# Mutating a minibinder against human C11orf68

The target is the human UPF0696 protein C11orf68.

Target sequence: EDGFTAEHLAAEAMAADMDPWLVFDARTTPATELDAWLAKYPPSQVTRYGDPGSPNSEPVGWIAVYGQGYSPNSGDVQGLQAAWEALQTSGRPITPGTLRQLAITHHVLSGKWLMHLAPGFKLDHAWAGIARAVVEGQLQVAKVSPRAKEGGRQVICVYTDDFTDRLGVLEADSAIRAAGIKCLLTYKPDVYTYLGIYRANRWHLCPTLYESRFQLGGSARGSRVLDRANNVELT

Starting binder sequence: SPEEIREEIEELLEKAEELLEEAEKLFKEGVDPRKARELLMEVFKLLFEALRLAEKLGNEELLERALELIRRAWELLLKLRELLK

Predicted starting complex, target first:
């Protein structure tokens, strides 16, 4: 009866991209200003539409931190979409390999680790740790959703440049864990988002490429990572 | 009843298409992209309900019609995102 809730939330997330963002940009802002900025705009208190009593009076779609090395490049998204349309009408099989090749051909290679946390101290603390990791150069870009009117969990997205670069994706997971994050992480390539492919899709594609679970122990990684496409543990 | 469900799906799809066409018009005119976004969010609400009902009914024609409108709506949402980003 509610099998498309994730798809609806994804559309809401994409719509949020269009409202103003609150950005700490390490390329133009000294790192010494980060703590004050974090204190001014905790994600549990920044409201989606500028509620009375919040630190923002205007709508905020996302709160973001850009690292020194951040270089925005969405790739050929329009060409990707056109090729996807042609493929769907071609009669050729659509597989995870098909999506990977489309992403490579059109240079739409970014992806993101996602974590969902309830509003409050735990969320604000996790975000602060991620933001510091970005400014210090262990991560490149992250964003967190503001507080919704109806409440509910918020999402932190930690981006990587290339979902096909497994080592780079795993290094980002390690940096997230080094920031003290212990919750479940899921990794989704942006190509699936741009093509509107979610968990419930007619091709049975799995948009979650990896899952990361916190692990105590002797491993330097601090996590166990599962490759969801092949059902194989990578760690 | 199956006939009542079919009629409900068709009403949802018709309304969604009307709103989608209005959003597409607003986008092409460049006048009010935030209004176009608001219309699209309503379009998605209608379409995901139509899709859910069509899936339950097992009606392949209505399912495909809903999926095509979802594709158009998503394409426009992405274009709006690139414009307003």

Every structure and binding outcome described here is computed, not measured.

## Mutant 1: W74F, L77M, R81Y, L84Y

If the binder is given W74F, L77M, R81Y and L84Y, all in helix 3, it is predicted to bind the target worse. In the starting design, W74 lies against target A10, A11, M14, G196 and Y198 and hydrogen-bonds to the backbone of target T193. Phenylalanine, smaller and without a ring NH, keeps only A10, A11 and M14.

Binder M77 loses target A11, Y81 gives up the salt bridge to target D17, and Y84 leaves target M18. The whole pose shifts too, so no single mutation can be blamed. The starting design remains the parent, the design on which the next mutant is built.

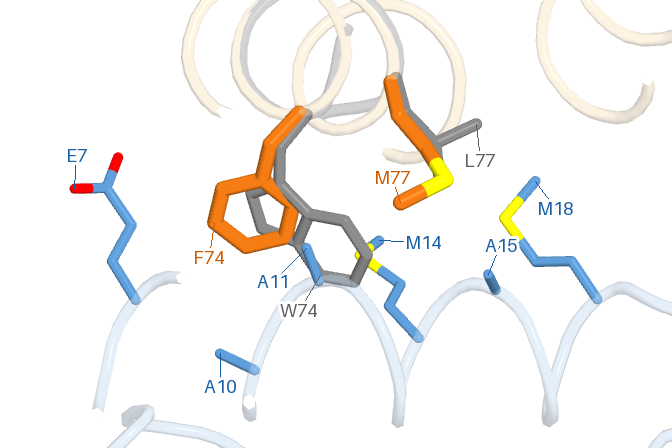
W74F and L77M near target A10, A11, M14 and M18, with the old binder laid onto the new pose (old side chains gray, new ones orange, target residues blue). Throughout, dashed lines are the polar contacts of just the one model drawn; the description keeps to bonds found in a majority of the models.

## Mutant 2: F48W, E60R, L67W, R71K, E75Q

Once F48W, E60R, L67W, R71K and E75Q are introduced, the predicted interaction strengthens slightly. In binder helix 2, W48 meets target F4, E7 and H8, as phenylalanine does, although E55 slips off target F4. In helix 3, L67 only grazes target R202, whereas the broader W67 rests against A200, N201 and R202.

Binder K71 gains a salt bridge to target E85, and Q75 hydrogen-bonds to the same residue, plausibly a better match than an acid facing an acid. Binder R60 has no lasting contact. The small gain cannot be assigned to one mutation, and all five carry forward in the new parent.

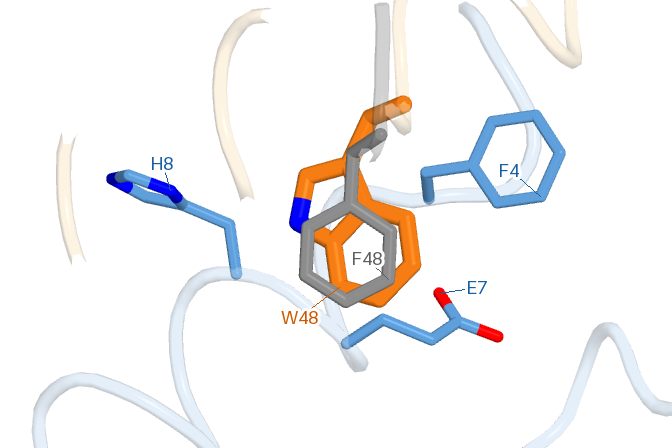
F48W beside target F4, E7 and H8.

## Mutant 3: R37N, R52L

Should the binder carry R37N and R52L in helix 2, its affinity is expected to fall. The parent's R37 forms a salt bridge with target D19, hydrogen-bonds to the backbone of A15 and lies along A15 and M18, despite the like charge of target R48 nearby. Binder R52 leans on target F4.

Short, neutral asparagine probably cannot do the work of R37, but the mutant cannot be placed reliably on the target, so its contacts are unknown. The parent stays.

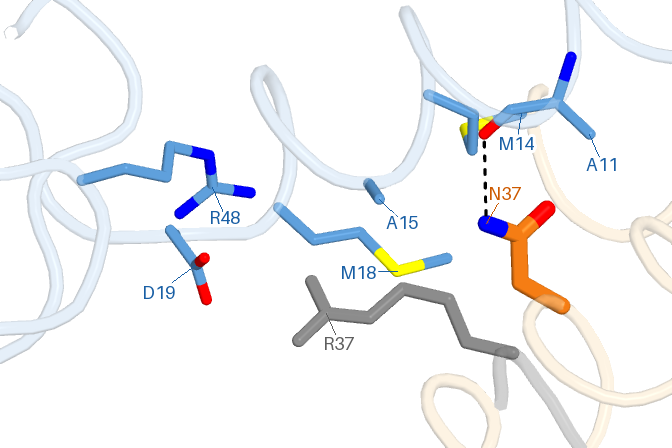
R37N with target A15, M18, D19 and R48.

## Mutant 4: K71R, L80F

The helix 3 pair K71R and L80F is predicted to be unfavorable for binding. Binder R71 keeps the salt bridge to target E85 but comes close to the positive target R202. Binder L80 sits against target M18, whereas F80 only brushes it, and binder L77 loses M18 as well. Charge repulsion, a poorer fit around the methionine, or both could be responsible. Neither mutation is kept.

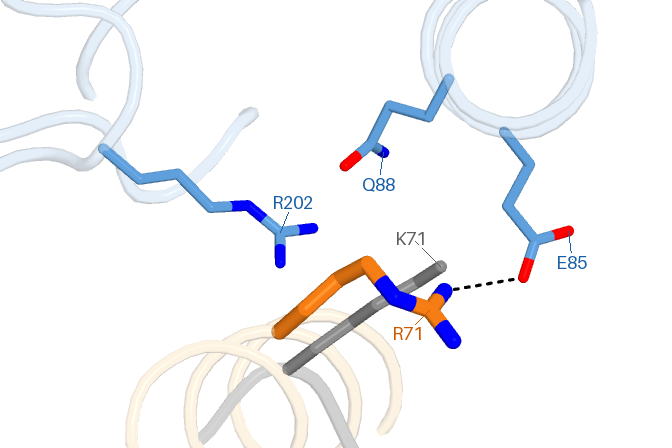
K71R with target E85, Q88 and R202.

## Mutant 5: R37Y, R81D

If the binder is given R37Y in helix 2 and R81D in helix 3, it is expected to bind far worse. In the parent, R37 pairs with target D19 and R81 with target D17, and both touch target M18. Tyrosine removes one positive charge, and aspartate reverses the other beside an acidic patch. Lost charge pairing is a reasonable inference, though the mutant's placement is too uncertain to confirm it. The parent is unchanged.

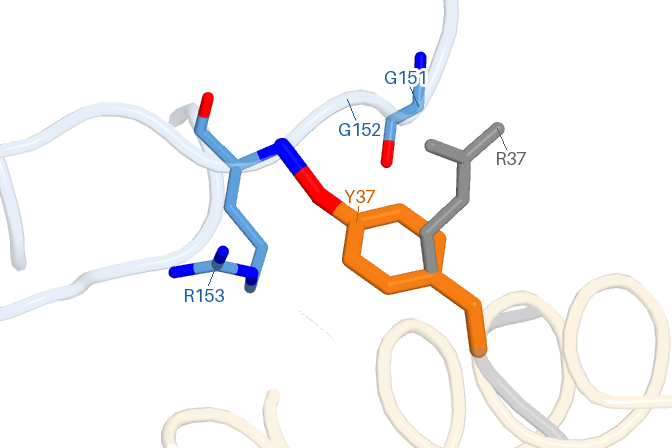
R37Y with target G151, G152 and R153, the old binder laid onto the new pose.

## Mutant 6: K71R, R72E

Once K71R and R72E are introduced into helix 3, the modelled interaction strengthens. The local contacts do not explain why: binder position 71 trades its salt bridge with target E85 for glancing contact with E85 and Q88, and position 72 holds no target residue before or after.

Elsewhere, binder W74 gains contact with target L195 and a hydrogen bond to the backbone of Y194, while binder E55 returns to target F4. A subtle reseating of the binder may account for the gain. This mutant becomes the parent.

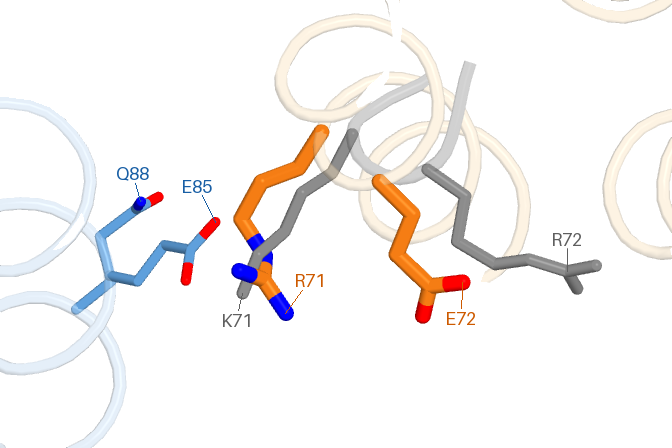
K71R and R72E with target E85 and Q88.

## Mutant 7: E72R, K85W

Should the binder carry E72R and K85W, its predicted affinity will fall. Binder position 72 still has no stable partner. At the binder's C-terminus, tryptophan replaces an unengaged lysine but only skims target D17 and W21, probably burying little of its ring.

Binder W74 exchanges target A10 for Y194, K45 gains target H8, and E55 loses target F4. These mixed shifts offer no clear cause, and the parent is retained.

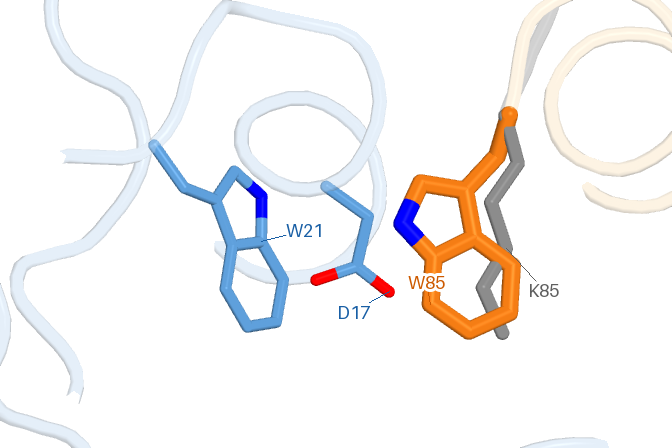
K85W near target D17 and W21.

## Mutant 8: E7K, E14K, E72R

Together, the binder mutations E7K, E14K and E72R are predicted to be neutral for binding. These charge reversals, two in helix 1 and one in helix 3, fall at positions that do not engage the target, which may be why they are tolerated. Gains elsewhere, including a hydrogen bond from binder R34 to the backbone of target M18, come with losses, including W74's contacts with target A10 and Y198. The parent stays.

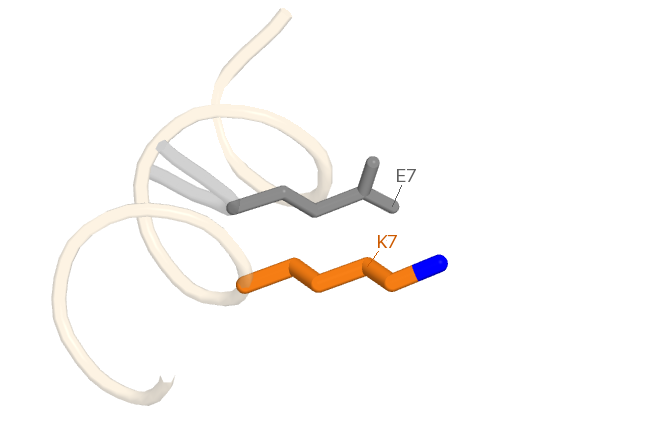
E7K on the binder, with no target residue close enough to draw.

## Mutant 9: L51F, E72R

If the binder is given L51F and E72R, it is predicted to bind worse. In helix 2, the parent's L51 nestles against target F4. F51 loses that contact, and binder W48 and E55 lose F4 too, while R72 remains unengaged.

The bulkier ring may disturb the fit around F4, and new contacts such as binder W67 with target W203 apparently do not compensate. Both mutations are set aside.

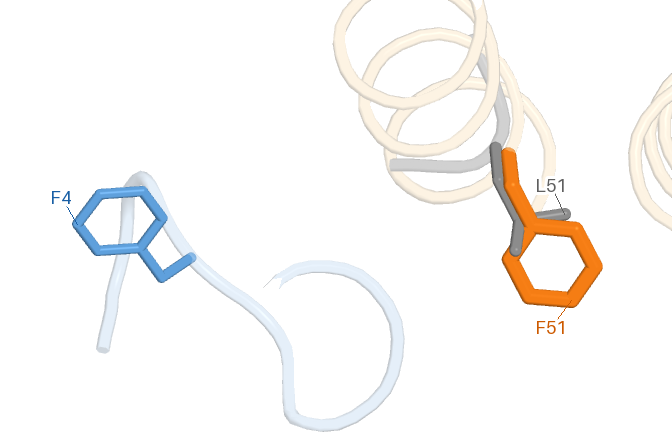
L51F beside target F4.

## Mutant 10: E38M, E72R

Once E38M in helix 2 and E72R in helix 3 are introduced, the computed interaction strengthens. Neither position keeps a contact with the target before or after, and binder Q75 loses its packing against target Q81, so the contacts leave the gain unexplained. Both mutations carry forward in the new parent.

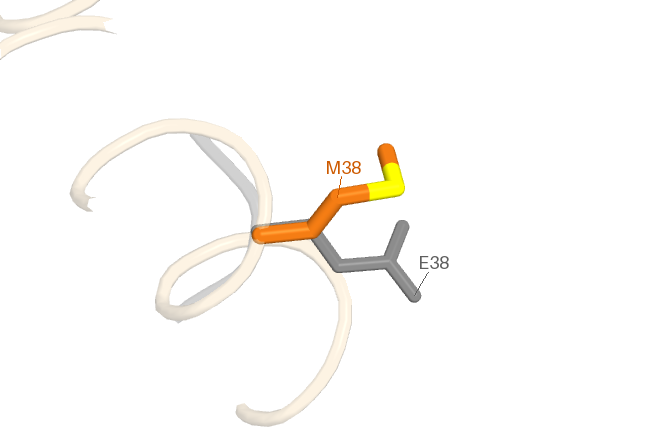
E38M, with no target residue near enough to show.

## Mutant 11: L26K, M38E, E64D

Should the binder carry L26K, M38E and E64D, one in each helix, its affinity is expected to hold steady. None of these side chains, old or new, has a persistent target contact in this comparison. Binder Q75 and K79 settle against target Q81 without evident benefit. Methionine at binder position 38 thus seems dispensable, at least in this combination. The parent is kept.

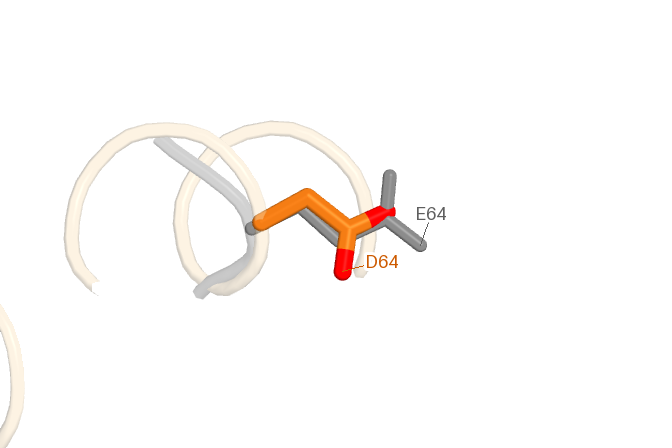
E64D, with no target residue close enough to draw.

## Mutant 12: K79R

K79R, in helix 3, is predicted to be neutral for binding. Lysine and arginine are both long and positive, and each only grazes target Q81. Among the shifts elsewhere, target Y198 passes from binder W74 to W67, and binder R71 approaches the like-charged target R202. This conservative swap at the rim of the interface is not adopted.

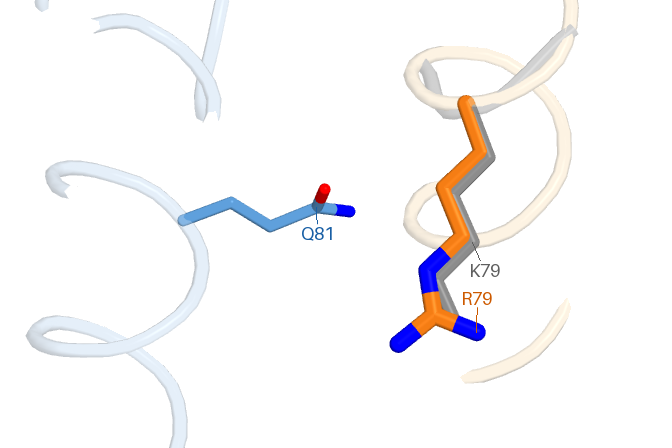
K79R beside target Q81.

## Mutant 13: L26K, E64D

If the binder is given L26K and E64D, it is expected to bind no differently. Both positions stay clear of the target. Binder R52 gains target E1 and D2, but binder E49 nears the like charge of D2, and W74 loses target Y198. This mutant differs from mutant 11 only in keeping M38, again suggesting that the methionine alone adds little. The parent stays.

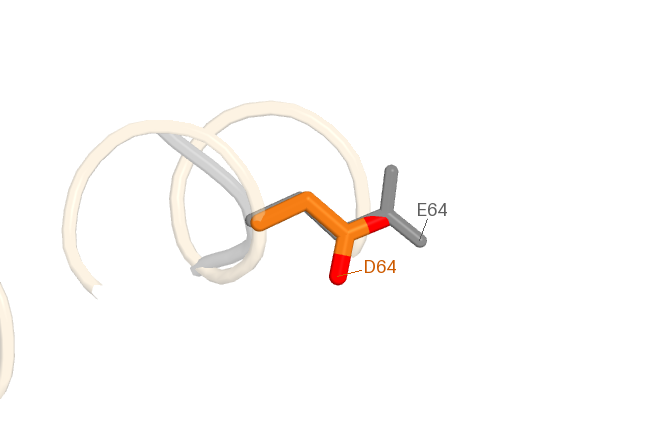
E64D, shown with no target residue in drawing range.

## Mutant 14: M38E, E64S

Once M38E and E64S are introduced, the predicted interaction weakens. Neither position holds the target directly. Binder L77 loses target A11, while R52 gains target D2 and R71 settles against target E85 and Q88. Because M38E is tolerated in mutant 11, suspicion falls on E64S, perhaps because serine favors helices less than glutamate does. No mutant isolates it, however, and the parent stands.

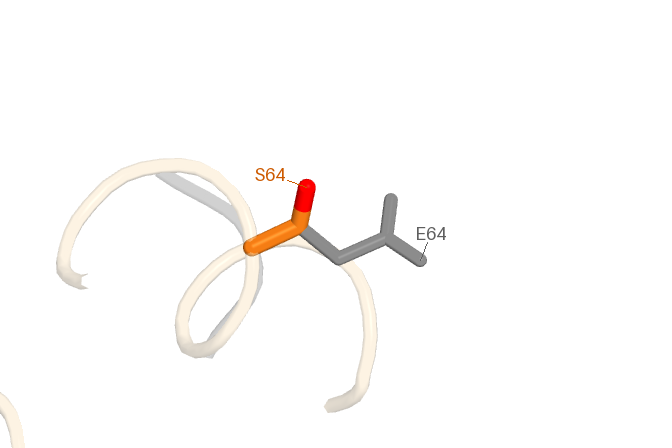
E64S, with no target residue near enough to show.

## The resulting design and what the target wants

The best design is mutant 10, which differs from the start by E38M, F48W, E60R, L67W and E75Q. It is predicted to bind far better than the starting design, with moderate confidence in the modelled interface.

Final binder sequence: SPEEIREEIEELLEKAEELLEEAEKLFKEGVDPRKARMLLMEVFKLLWEALRLAEKLGNRELLERAWELIRRAWQLLLKLRELLK

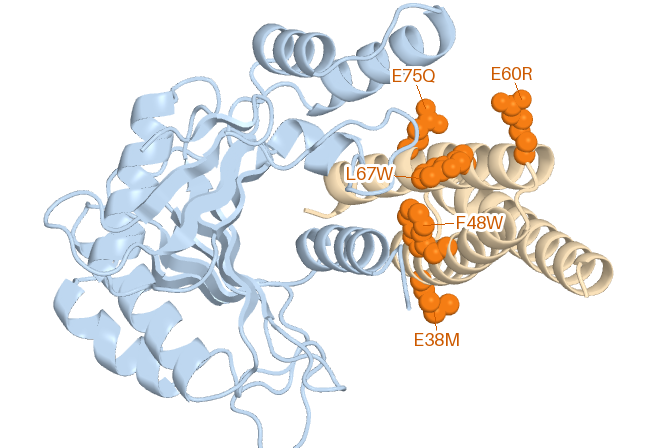
The whole final complex, with the target pale blue, the binder pale orange and the side chains that differ from the start as orange spheres.

The predictions favor a hydrophobic face on binder helices 2 and 3. M41, F44, L77, L78, L80 and L84 together cover target A11, M14, A15 and M18. Tryptophan appears well suited to binder position 74, where it offers both a broad ring and a hydrogen bond to the backbone of target Y194. Toward the edges, binder W48 and a leucine at 51 meet target F4, while W67 meets target A200 and R202.

Around this face, the predictions favor complementary polar groups: binder arginines at 34 and 37 for target D19, at 81 for target D17, and a positive residue at 71 with a neutral glutamine at 75 for target E85.

They disfavor designs that remove the binder's R37 or R81, shrink W74, or put aromatic rings in place of the leucines at 51, 80 and 84, although each of these warnings comes from mutations made in combination. Changes away from the interface can be neutral or move predicted binding either way, so contacts alone are a poor guide to them.